The target is a peptidase inhibitor I78 family protein from Bradyrhizobium, or possibly one domain of it. The site spans a loop leading into a helix, a short strand and several neighbouring loops. The binder is a 126-residue nanobody. Each mutation's effect is inferred from modelling, so structures and outcomes alike are computed, not measured.

Target sequence: MLLVALLLAVPAQACDPDPCRRMIGKPFSAELAEEVRLIAGAKTVRPSGPGIPTSADVRGDRLNVLVDEKHIVVGFRCG

Starting nanobody: QVQLVESGGGLVQAGGSLRLSCAASGNISSLYLMGWYRQTPGSQRELVATILRSYRSYAGNTNYVDSVKGRFTISGDNAKNTVYLQMSSLKPEDTAVYYCNLLDFPDDDGGSYNYWGQGTQVTVSS

Numbering runs sequentially along each chain, not by an antibody scheme, and every mutation is in the binder. At the start, the binder's framework and CDR1 cover target residues P27 to E31. CDR2 lies by target I52 and H71, and CDR3 reaches the target's T44 to P47 strand. This design is the first running best.

## Mutant 1

Q: Binder T50, N101 and S112 only graze target F28, A30 and V45, respectively. What is the expected effect of T50S, N101D and S112G on binding?

A: They are expected to diminish it. No reliable pose emerges, and such light contacts don't explain why. The starting design stays.

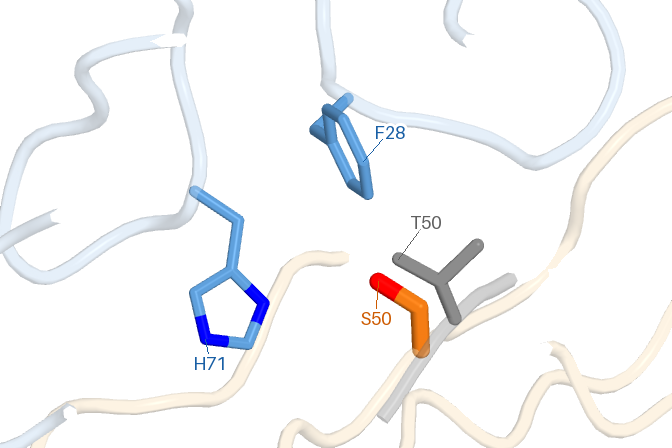
T50S near target F28 and H71, with the old side chain gray, the new one orange and target residues blue. Each close-up shows one of several predicted models, with close polar atoms joined by dashes; the discussion ignores those that don't recur across predictions.

## Mutant 2

Q: Binder L33 rests on target F28 and S29, while Y55 and S112 brush target P53 and V45. Is predicted binding impaired by L33S, Y55I and S112V?

A: Yes, it is, and the binder's placement becomes uncertain. A small polar serine may leave the target's F28 ring poorly covered, though the other mutations could contribute.

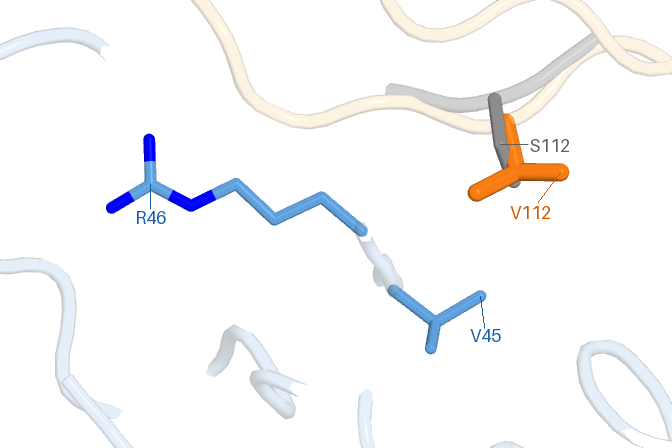
S112V beside target V45 and R46.

## Mutant 3

Q: Binder S54 skims target G51 and P53, G111 skims target T44, and S112 skims target V45. How would S54T, G111S and S112L change engagement with the target?

A: They weaken predicted engagement, leaving no dependable pose. All three add bulk, but the faint original contacts point to no particular culprit.

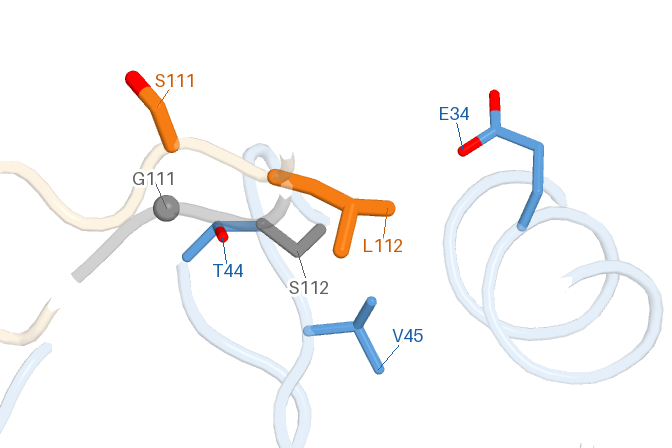
S112L and G111S with target E34, T44 and V45.

## Mutant 4

Q: Binder T50 lies lightly against target F28, S54 against target G51 and P53, and N101 against target A30. Do T50A, S54T and N101Q raise binding?

A: They don't; they lower predicted binding, and the complex is poorly defined. Changing T50 and N101 together has again gone badly. They might support the binder's own loops, but the contacts cannot tell us.

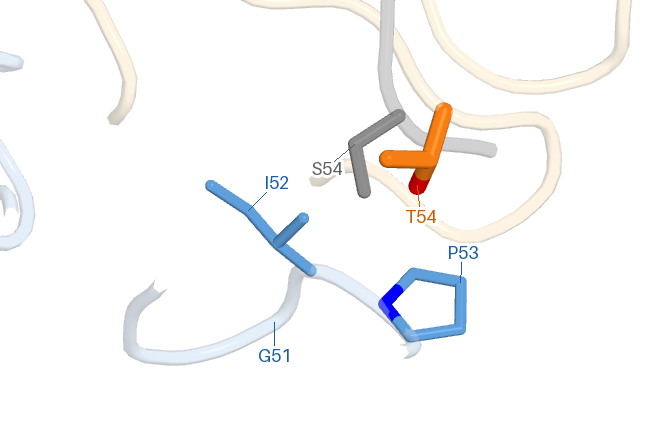
S54T next to target G51, I52 and P53.

## Mutant 5

Q: Binder L52 nestles against target I52 and H71, while D108 and S112 just reach target R59 and V45. What should we expect from L52K, D108S and S112G?

A: Binding is expected to diminish, with no convincing pose. Lysine brings a charge where leucine met a hydrophobic side chain and a ring, which is one plausible cost among the three changes.

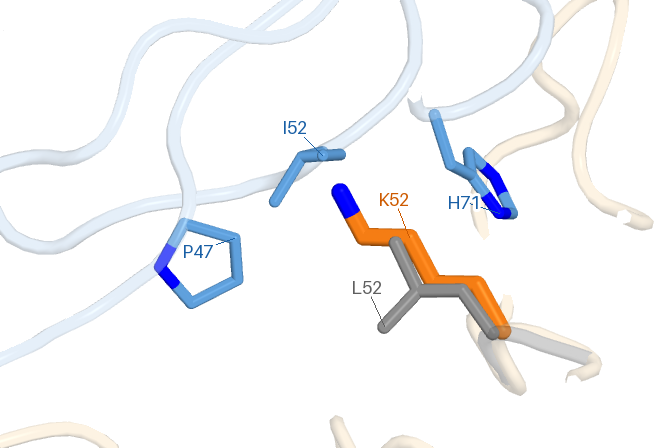
L52K, laid onto the earlier design's pose, with target P47, I52 and H71.

## Mutant 6

Q: Binder L31 leans on target I52. Binder S54 grazes target G51 and P53, and G111 grazes target T44. Do L31I, S54I and G111S impair binding?

A: Yes, predicted binding is impaired and the pose is unresolved. Isoleucine is as greasy as leucine but branches closer to the backbone, so it may fit less well at position 31.

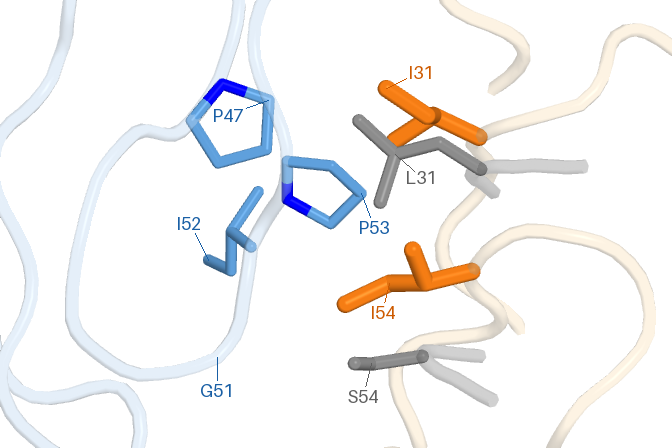
S54I and L31I with target P47, G51, I52 and P53.

## Mutant 7

Q: Binder D109 hydrogen-bonds through its backbone to target R59, while S54 and G111 make their light contacts with target G51, P53 and T44. How would S54I, D109G and G111S change engagement?

A: They leave predicted engagement about unchanged, so the running best stays. Binder I54 settles against target G51 and P53, and G109 makes backbone hydrogen bonds to target R59 and R62. Binder S111 brushes target K43 and T44, but G110 loses its backbone bond to T44. Gains and losses may cancel.

Mutant 6 shares S54I and G111S, so either L31I hurts there or D109G compensates here.

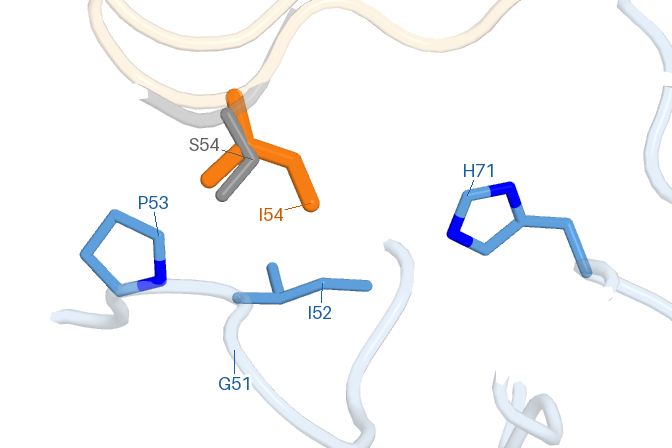
S54I with target G51, I52, P53 and H71.

## Mutant 8

Q: Binder L52 sits against target I52 and H71, L103 covers target A30, and N114 skims that same alanine. Do L52Y, L103V and N114L raise binding?

A: No, they lower it in the prediction, which finds no trustworthy pose. Tyrosine may be too large for its spot, or valine too short to reach target A30.

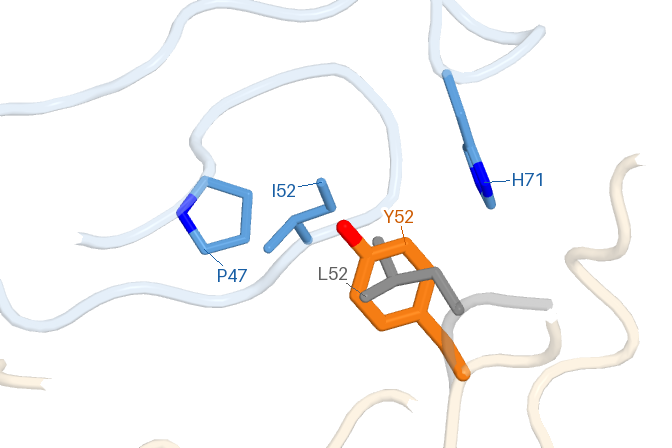
L52Y among target P47, I52 and H71.

## Mutant 9

Q: Binder F105 lies against target F28, R46 and P47. Binder D108 brushes target R59, and the G110 backbone bonds to target T44. What is the expected effect of F105L, D108E and G110D?

A: They are expected to diminish binding, and the docking becomes uncertain. Leucine lacks the flat face that phenylalanine offers this patch, and replacing glycine may restrict the CDR3 backbone.

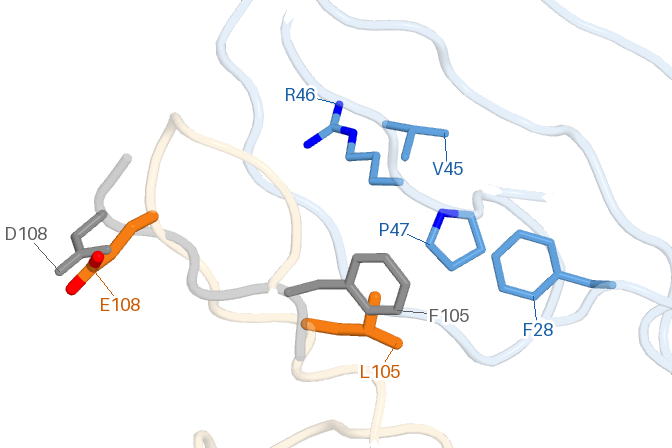
F105L and D108E with target F28, V45, R46 and P47.

## Mutant 10

Q: Binder S54 skims target G51 and P53, F105 covers target F28, R46 and P47, and G110 bonds to target T44. Is binding impaired by S54T, F105S and G110R?

A: Yes, the modelled binding is impaired, again without a settled pose. Like mutant 9, this one replaces both F105 and G110. The shared loss of the ring or the glycine may matter more than the charge introduced.

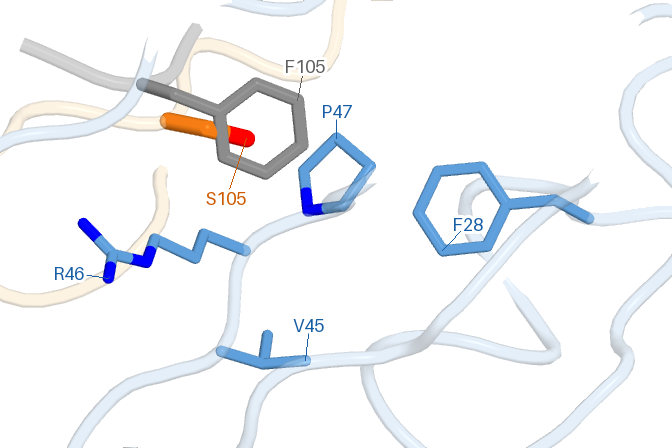
F105S facing target F28, V45, R46 and P47.

## Mutant 11

Q: Binder L52 meets target I52 and H71, F105 meets target F28, R46 and P47, and the D109 backbone bonds to target R59. How would L52D, F105V and D109W change engagement?

A: Predicted engagement is about as strong as before, and the running best stays. The pose, however, is different. Binder D52 forms a salt bridge with target R77, and V105 has no lasting contact. Binder W109 lies against target S48, N64, L66, R77 and G79, with a backbone bond to target T54.

These new contacts probably offset the lost ones, so this does not show that the original pose can spare L52 or F105.

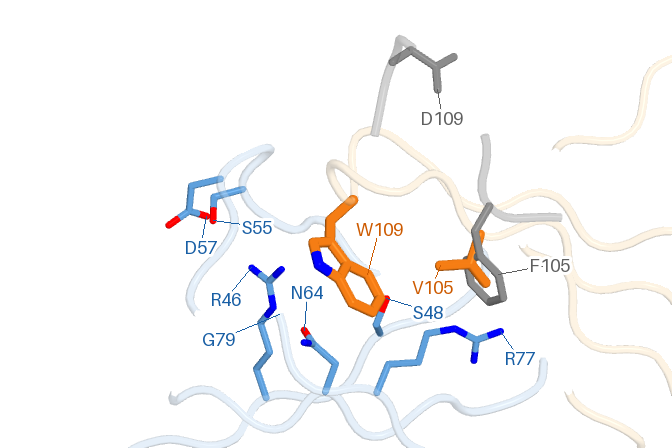
D109W and F105V, with the old binder laid onto the new pose, near target residues including R46, S48, N64, R77 and G79.

## Mutant 12

Q: Binder Y55 grazes target P53, R56 has no consistent contact, and N114 grazes target A30. Do Y55P, R56G and N114D raise binding?

A: They do, by a large predicted margin. This becomes the running best, and all three mutations carry forward.

The new residues touch only lightly: binder P55 on target P53, G56 on target G51 and P53, and D114 on target A30. The gains appear nearby. Binder S57 and Y58 each form a backbone-to-backbone hydrogen bond with target G51, and binder T50 bonds to target H71. Proline followed by glycine often favors a turn, so the pair may reshape CDR2 to suit the target's loop. A contribution from N114D can't be excluded.

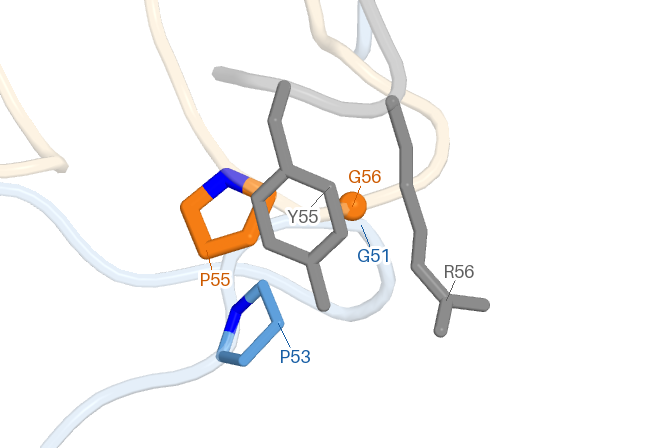
Y55P and R56G beside target G51 and P53.

## Mutant 13

Q: In the new running best, binder L33 rests on target F28 and S29, T50 bonds to target H71, and D107 brushes target S55. What should we expect from L33W, T50L and D107N?

A: Binding is expected to diminish sharply, with no credible pose. Leucine cannot make threonine's side-chain hydrogen bond, and tryptophan may crowd target F28. The running best is kept.

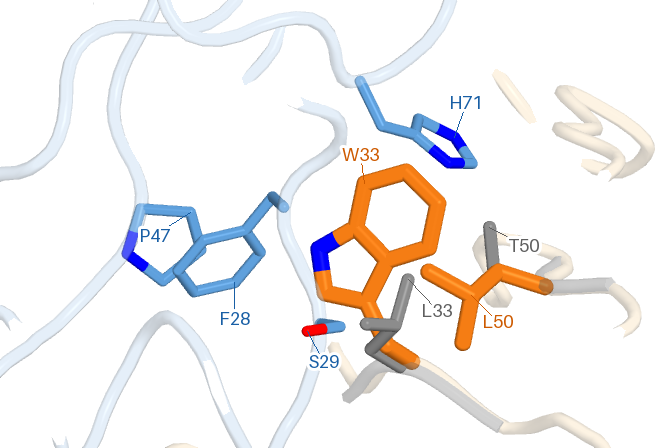
L33W and T50L, laid onto the earlier design's pose, with target F28, S29, P47 and H71.

## Mutant 14

Q: Binder S57 and Y58 both bond to the backbone of target G51, and Y58 also lies against target P50, G51, I52, D68 and E69. Binder S112 skims target V45. Is binding impaired by S57N, Y58P and S112Q?

A: Not at all; predicted binding is enhanced. This is the new running best, and all three mutations carry forward.

Binder N57 only brushes target G51, P58 has no lasting contact, and L52 no longer rests on target I52. But binder S54 and G56 take over the hydrogen bonding to the G51 backbone. In CDR3, Q112 lies along target T44 and V45 and bonds to the V45 backbone, while binder F105 gains a backbone bond to target R46.

Glutamine's length and polar tip may suit this strand, offering a bond that the glycine, valine and leucine side chains tried earlier cannot. Its share of the gain can't be separated from the CDR2 changes.

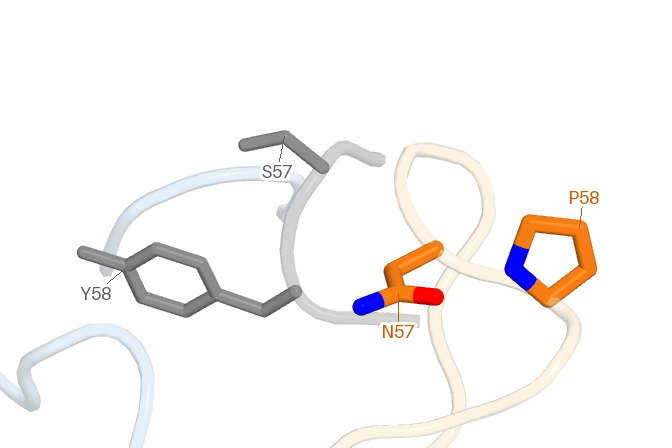
Y58P and S57N, with the old binder laid onto the new pose and no target residue close enough to draw.

## Mutant 15

Q: Binder L33 covers target F28 and S29, and L52 leans on target H71 with a backbone bond to it. Binder S54 bonds to target G51 and touches target I52. How would L33Y, L52K and S54N change engagement?

A: They greatly weaken predicted engagement, and no firm pose remains. Position 33 again receives a bulky ring and position 52 a lysine, while asparagine may not reproduce serine's short bond. Any of these could be responsible.

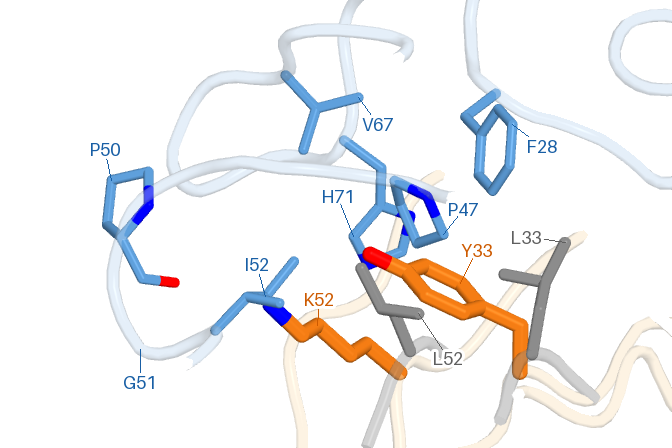
L33Y and L52K, laid onto the earlier design's pose, with target residues including F28, P47, I52 and H71.

## Mutant 16

Q: Binder S54 and G56 both bond to target G51, and S54 touches target I52. Binder F105 spans target F28, V45, R46 and P47, with a backbone bond to R46. Do S54T, G56T and F105Q raise binding?

A: They don't; predicted binding falls steeply and the pose is in doubt. Branched threonines may distort the CDR2 turn, while glutamine gives up the aromatic contact.

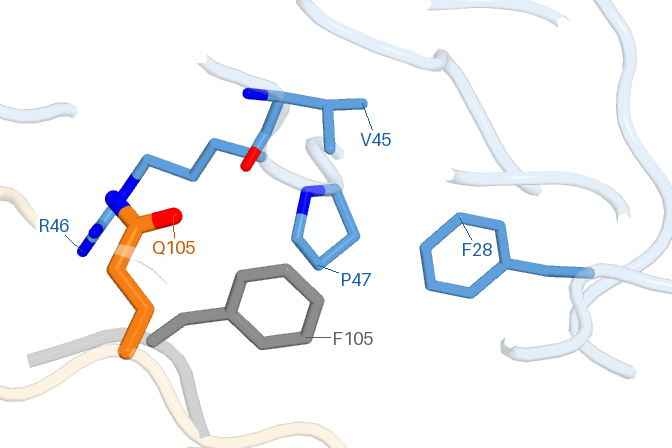
F105Q, laid onto the earlier design's pose, with target F28, V45, R46 and P47.

## The best design

Mutant 14 is the best overall, carrying Y55P, R56G, S57N, Y58P, S112Q and N114D. Its predicted binding is far better than the starting design's, though the modelled interface is only moderately confident.

Final nanobody: QVQLVESGGGLVQAGGSLRLSCAASGNISSLYLMGWYRQTPGSQRELVATILRSPGNPAGNTNYVDSVKGRFTISGDNAKNTVYLQMSSLKPEDTAVYYCNLLDFPDDDGGQYDYWGQGTQVTVSS

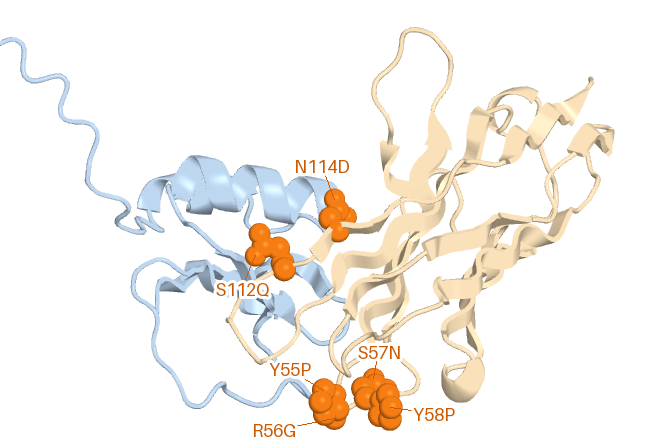
The whole final complex, with the target pale blue, the binder pale orange and side chains that differ from the start as orange spheres.

## What this target wants

The predictions favor hydrophobic contact ringed by hydrogen bonds, many involving backbone. Because mutations always come in threes, each single-position preference is an inference.

At the centre, they favor an aromatic F105 against target F28 and the V45 to P47 stretch. Leucines suit binder positions 31 (on target P47 and I52), 33 (on F28 and S29), 52 (on H71) and 103 (on A30). The binder's framework residues Y37, L47, N61 and N63, never varied, hold target P27, S29 to E31 and E69 to H71.

In CDR2, they favor a small hydroxyl-bearing T50 for target H71, and S54, P55 and G56 to fit the target's G51 to P53 loop. In CDR3, they favor a long polar Q112 along target T44 and V45, a flexible G110 by T44, and an acidic D107, which ends up in a salt bridge with target R46.

The changes to avoid are those found in mutants with weaker predicted binding: serine or a large ring at binder position 33, lysine or tyrosine at 52, replacements for T50, threonine at 56, a charge at 110 and, in this pose, loss of the F105 ring.